Interviewer: The nanobody covers a patch of helices, strands and loops on an Imm33 domain-containing immunity protein from Bacillota. Both chains are numbered sequentially, without an antibody scheme.

The target is MAATINSSYGACLVSKNIYNGKGKLKWCVREDSTRGVDNGWRFLSEIDSEEYLADSNNWCILAYESVIEIEPAVLAIYDMPVGTELTLMQEGKRKFFIDTNTGKEITLYK

The starting nanobody is QVQLVESGGGLVQVGGSLRLSCVVSGSIGDDYLLGWYRQAPGKRREMVADILSSGSTNYAGSVKGRFTISRDNAKKTSYLQMNNVKPEDTGVYYCRLISDDSYWGQGTQVTVSS

Folding the sequences together gives this model.
């Protein structure tokens, strides 16, 4: 029998600008959640204003797999704990995460 | 309680087309993600496509340009139009709904023959 598939990655909240391709995924926050499949991840676009993000209609719920398809780099952070705040950086071909508050690059295992 | 029932699977020749349907029944709000996943024997289930209530879509790279997901919100139905099918598309196709919880259908078999 196949493993319990629906608990593999869970679901998360994503700025509609990311889903629609209007802005690139830039910021990642993991929040505590009381909802069943919600894994607590929140993904924000580089173009999102405070007003945009304050409107709940500008967010969508996605399977984590859908976010990985949009931005593969988020696979590496899947297991990071609640309270994590990251910024996705790119230097040439290299994508990496920094801690948004300290600016320090995060060491990720593959 | 929410239930999802897939239909439209079957045998299709390489390069052919097939349309899958998924009907949602039960009490659910208006804002939920509908998606299609597939699983080949001995492999893990993989995302194929999903669609927001707004009509916005996302696709796995392996099906982009060949498959089209759509939805009819009034009928609470999701469709997957599969065009130019390849042997690699063979598998069980599952409908998925995500809201406060995640729901799966029972799956419908698609077999691509040469």

How do they meet?

Designer: CDR2 lies against the target's helical Y19 and S66, CDR1 against strand residue L62, and CDR3 reaches I61, A63 and loop residue R35. Every structure and binding change here is a computed prediction, with no measurement behind it. Each mutant is compared with the parent, the best design so far.

Interviewer: Take D50→L, L52→W and S99→W. Binder D50 hydrogen-bonds to target Y19 and S66, L52 rests on Y19 and C60, and S99 grazes I61. Say what these do to the interaction.

Designer: They are predicted to loosen it, leaving no reliable pose. Losing D50's polar side chain or adding bulky tryptophans could each be responsible.

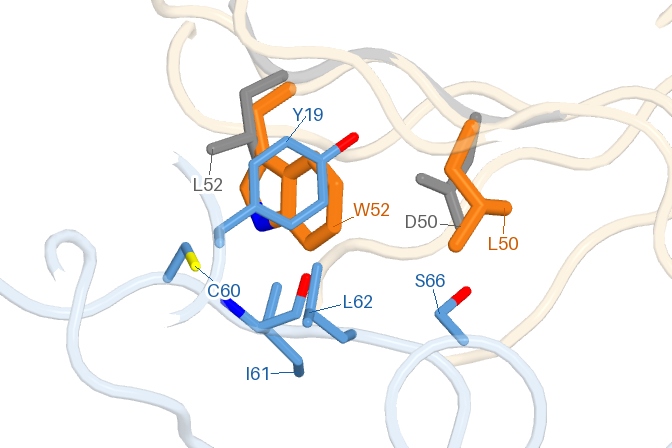
L52→W and D50→L on the parent's pose near target Y19, C60 and S66, with old side chains gray, new ones orange and target residues blue. Only one of the repeated predictions is pictured each time, with dashes for its possible hydrogen bonds; the text follows the consensus of the predictions, so the two can differ.

Interviewer: Is binding gained or reduced with D50→G and S102→H? D50 makes those hydrogen bonds, and S102 brushes target V37.

Designer: Reduced, in the prediction, and the placement is uncertain. Both mutants lacking D50 suffer, so its side chain may matter, though neither isolates it.

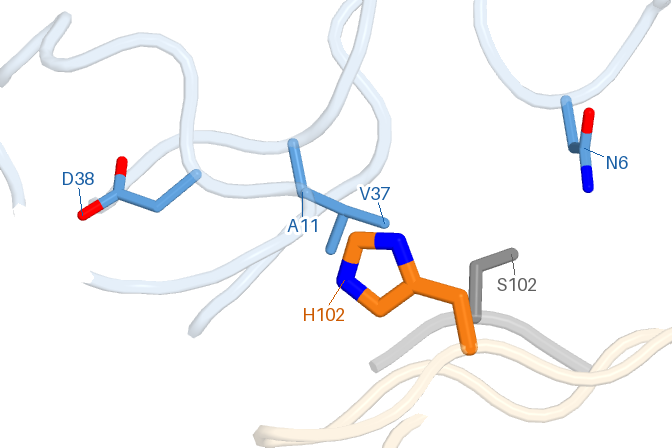
S102→H on the parent's pose, near target V37 and D38.

Interviewer: Do L52→Y and T57→I push affinity up or down? L52 sits on target Y19 and C60, while T57 hardly meets Y19.

Designer: Predicted affinity goes down, without a dependable pose. Perhaps a ring is too large at 52.

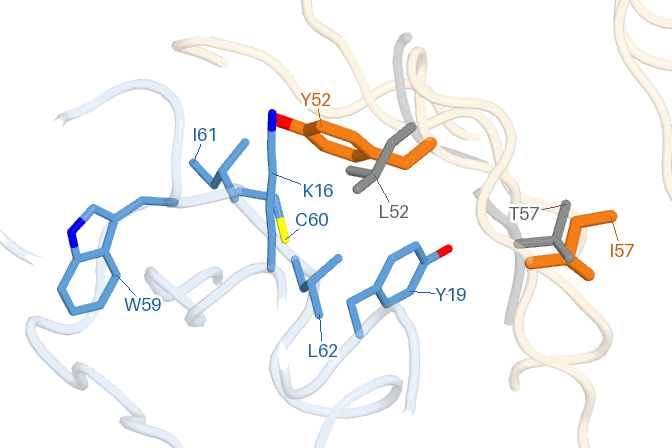
L52→Y and T57→I near target Y19 and C60.

Interviewer: At the same positions, what do L52→F and T57→E do to the interaction?

Designer: The modelled interaction weakens, and the pose is again unsettled. That fits crowding at 52, although the new charge at 57 may contribute.

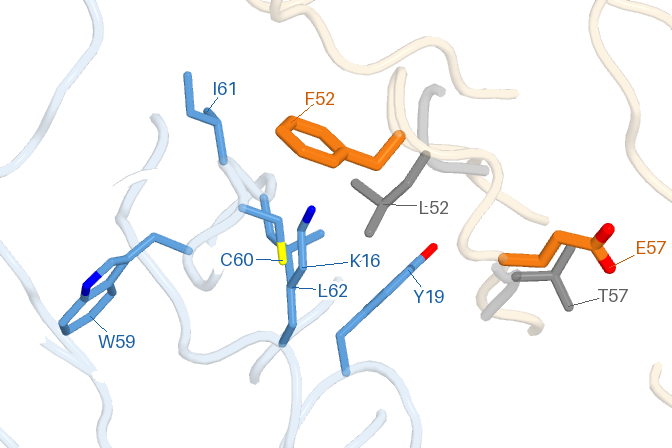
L52→F and T57→E near target Y19 and C60.

Interviewer: Binder L33 lies against target L62, while S99 and S102 skim I61 and V37. Is binding gained or lost with L33→R, S99→G and S102→V?

Designer: Some is expected to be lost, and no convincing pose emerges. Arginine may suit that hydrophobic contact poorly, or glycine may slacken CDR3.

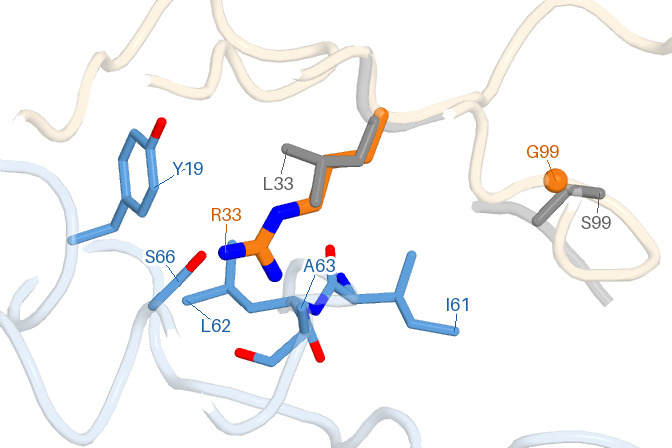
L33→R and S99→G on the parent's pose, near target I61, L62 and A63.

Interviewer: Framework-adjacent N58 contacts target Y19 and I70, hydrogen-bonds to S66's backbone, and has a backbone bond with Y19. Which way does N58→L move affinity?

Designer: Up, by the prediction, so this becomes the parent. Leucine keeps the backbone bond with Y19 and nestles against Y19, S66 and I70. Hydrophobic packing seems worth more here than the lost bond to S66.

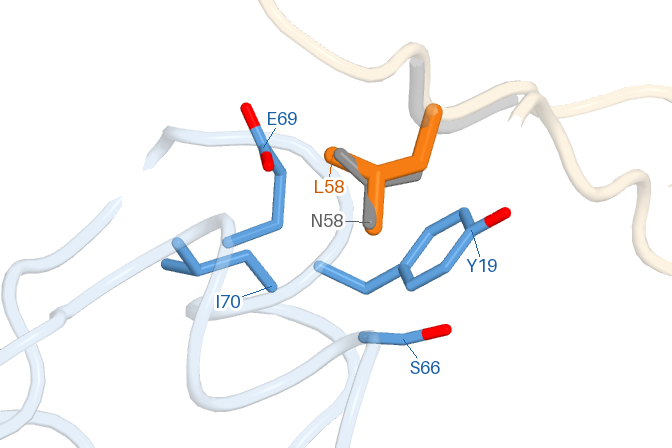
N58→L among target Y19, S66, E69 and I70.

Interviewer: Say what T57→W and L58→H do, given T57's slight touch on target Y19 and that leucine packing.

Designer: They loosen the predicted interaction greatly, with no trustworthy pose. Polar histidine may spoil the packing, but the tryptophan could share the blame.

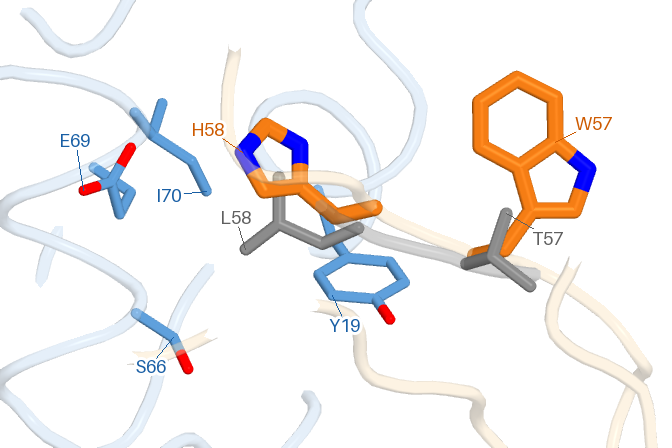
T57→W and L58→H near target Y19, S66 and I70.

Interviewer: Binder Y59 grazes target E69, D101 grazes G36 and V37, and S102 now rests on V37. Is binding gained or reduced with Y59→H, D101→S and S102→D?

Designer: Gained, as computed, and all three are kept. The new residues touch the target only lightly, while binder I98 picks up target A11. CDR3 may settle differently, but the contacts don't really explain the gain.

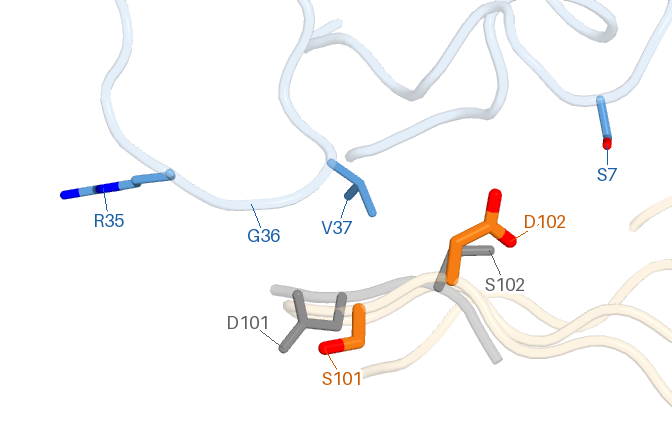
D101→S and S102→D near target R35, G36 and V37.

Interviewer: I'd welcome your opinion on whether L52→G and T57→A raise or lower affinity. L52 still covers target Y19 and C60, with T57 at Y19's edge.

Designer: They lower the predicted affinity. Both new residues merely brush Y19, and the C60 contact goes. Binder S56 gains a hydrogen bond to target N20, apparently too little to offset the lost packing.

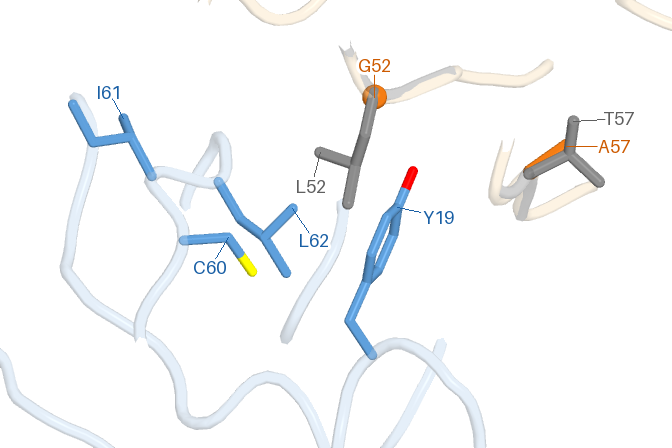
L52→G and T57→A near target Y19 and C60.

Interviewer: What do L52→F and L58→N do to the interaction? Both leucines contact target Y19, with L52 also on C60 and L58 on S66 and I70.

Designer: It is predicted to loosen sharply, and the pose is unreliable. This pairs a possibly oversized ring with the undoing of an earlier gain.

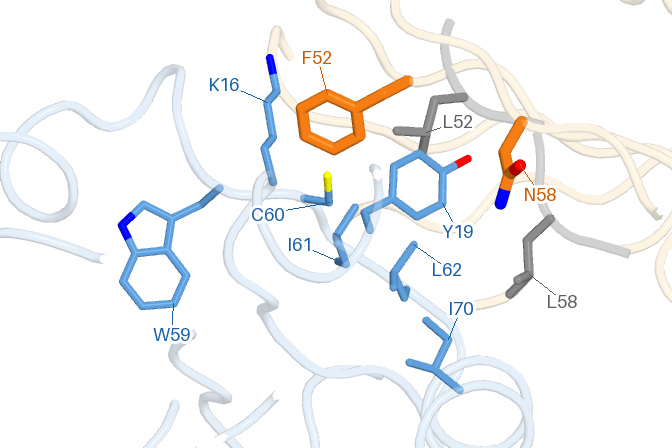
L52→F and L58→N near target Y19, C60 and I70.

Interviewer: Is binding gained or reduced with T57→E and H59→Y, where the old residues only skim target Y19 and E69?

Designer: Modelled binding is reduced. Those light contacts persist, but binder D50 loses its backbone bond with Y19. Either change might shift CDR2.

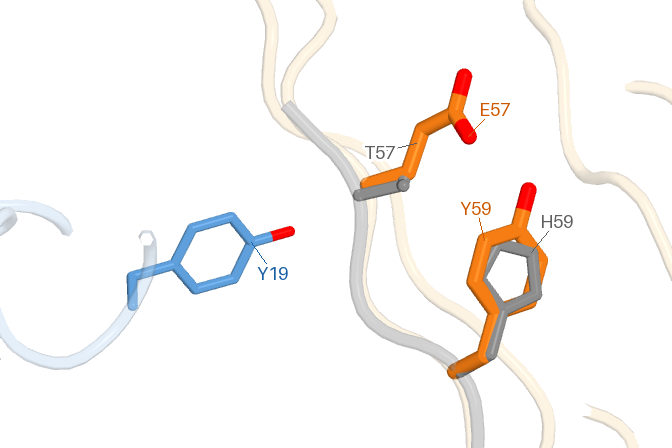
T57→E and H59→Y near target Y19.

Interviewer: Do L52→S and D100→Y send affinity up or down? L52 packs against target Y19 and C60. D100, which began in a salt bridge with R35, now just brushes V37.

Designer: Up, in the prediction, giving a new parent. Y100 hydrogen-bonds to target R35, lies against R35, D38 and I61, and pairs backbones with V37. S52 scarcely reaches Y19, so tyrosine probably drives the gain, though it isn't tested alone.

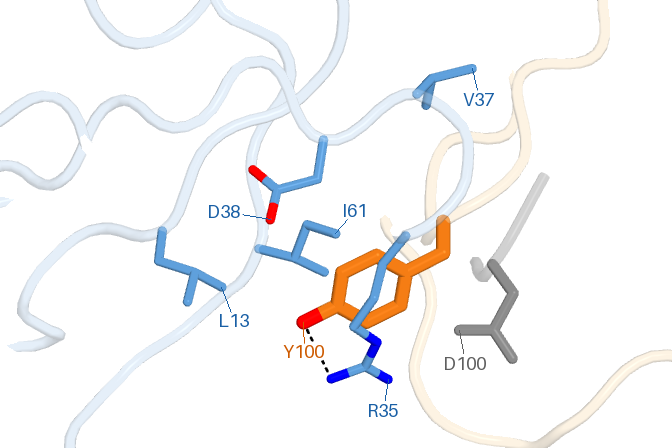
D100→Y among target R35, V37, D38 and I61.

Interviewer: Say what D50→T and Y100→E do. They replace the aspartate bonded to target Y19 and S66, and that tyrosine.

Designer: The computed interaction becomes far looser, with no clear pose. Threonine may not reproduce D50's bonds, and glutamate lacks the ring while bringing negative charge near target D38.

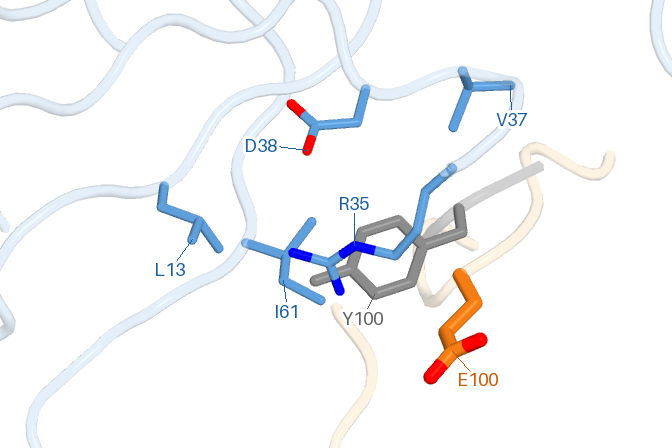
Y100→E near target R35, D38 and I61.

Interviewer: Binder S52 and T57 both barely reach target Y19. Is binding gained or reduced with S52→T and T57→G?

Designer: A gain is predicted, and both carry forward. T52 restores packing on Y19 and C60, while G57 remains marginal. Binder L33 adds target A63, and L58 regains its backbone bond with Y19. Threonine's methyl may fill the space without crowding, or glycine may let the backbone adjust.

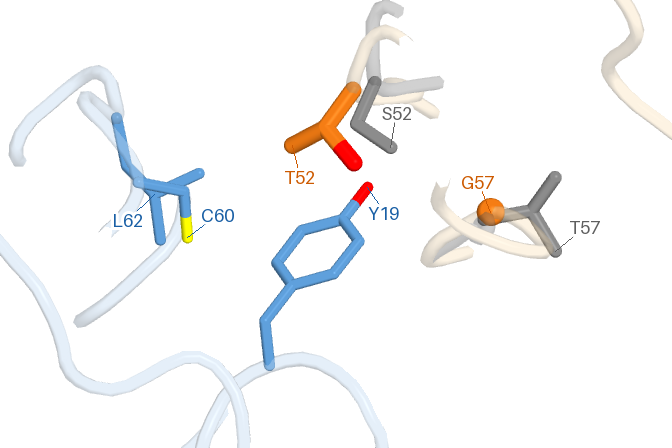
S52→T and T57→G near target Y19, C60 and L62.

Interviewer: G55 has no steady contact, and I98 sits on target A63. Which way do G55→Q and I98→F push affinity?

Designer: Far down, as modelled, and the placement is doubtful. Phenylalanine may crowd the target's strand, or the CDR2 turn may need glycine.

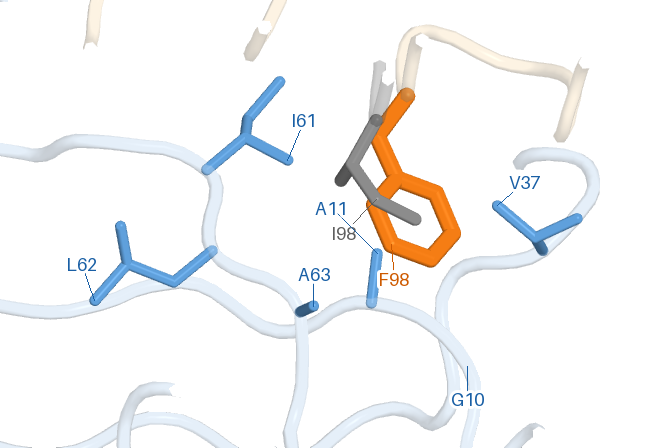
I98→F near target A11, I61 and A63.

Interviewer: L58 now lies against target Y19, S66, E69 and I70. What does L58→N alone do to the interaction?

Designer: It is expected to loosen it greatly. Asparagine keeps the backbone bond and packing with Y19 but loses the rest. That supports the value of leucine's contact with the S66 helix.

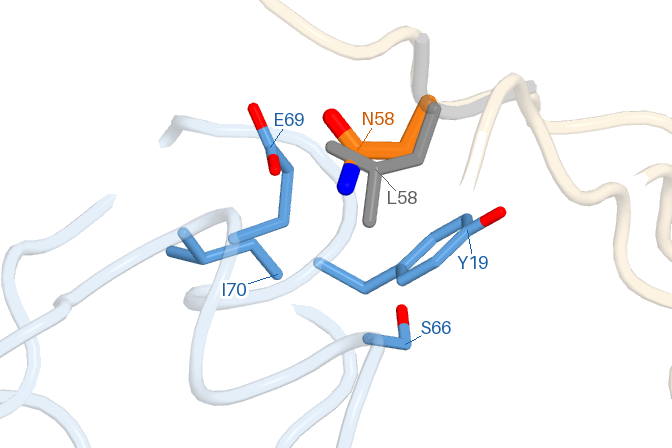
L58→N near target Y19, S66, E69 and I70.

Interviewer: Binder D31 grazes target I61, L33 rests on L62 and A63, and Y103 skims A3 and T4. Is binding gained or reduced with D31→F, L33→F and Y103→M?

Designer: Much reduced, in the prediction, with no credible pose. Rings in CDR1 may not fit against the strand, but the changes can't be separated.

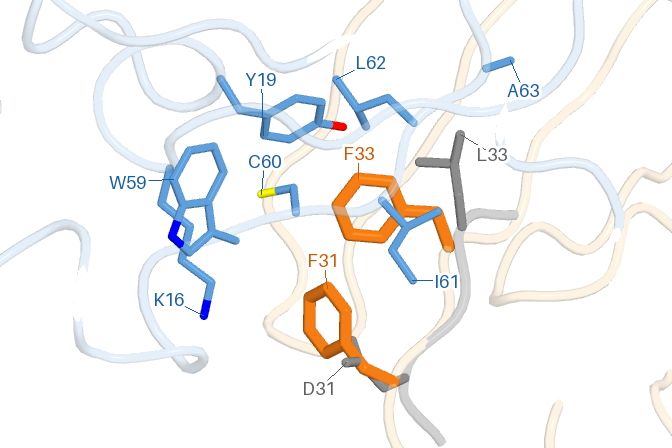
D31→F and L33→F near target I61, L62 and A63.

Interviewer: Which design is best overall?

Designer: The one carrying L52→T, T57→G, N58→L, Y59→H, D100→Y, D101→S and S102→D. It has a confidently modelled interface and is predicted to bind far better than the start.

Its sequence is QVQLVESGGGLVQVGGSLRLSCVVSGSIGDDYLLGWYRQAPGKRREMVADITSSGSGLHAGSVKGRFTISRDNAKKTSYLQMNNVKPEDTGVYYCRLISYSDYWGQGTQVTVSS

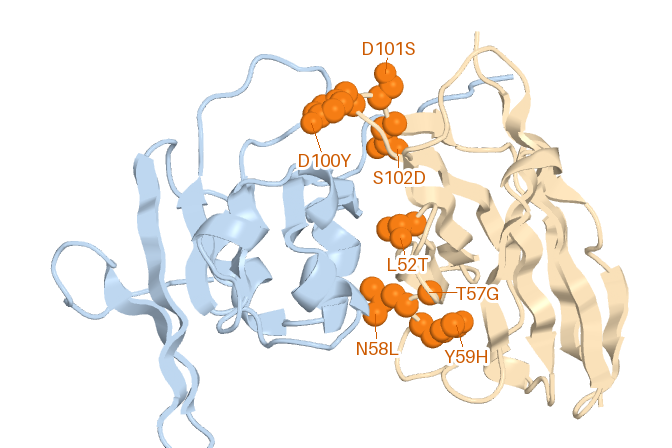
The final complex, with the target pale blue, the binder pale orange and changed side chains as orange spheres.

Interviewer: What does this target want from a binder?

Designer: Around target Y19, the predictions favor aspartate at binder 50 for hydrogen bonds, a modest side chain such as threonine at 52, and leucine at 58 against the neighbouring helix. Leucine at 58 is best supported, having been tested alone. They also favor aliphatic L33 and I98 against the strand around target A63, and tyrosine at 100 beside R35, D38 and I61.

Binder R96 forms a salt bridge with target E65, and W104 pairs backbones with A3, though neither is varied. The predictions argue against polar residues at 58 and, less firmly because those changes come in combinations, against replacing D50 or putting aromatic rings at 33, 52 or 98.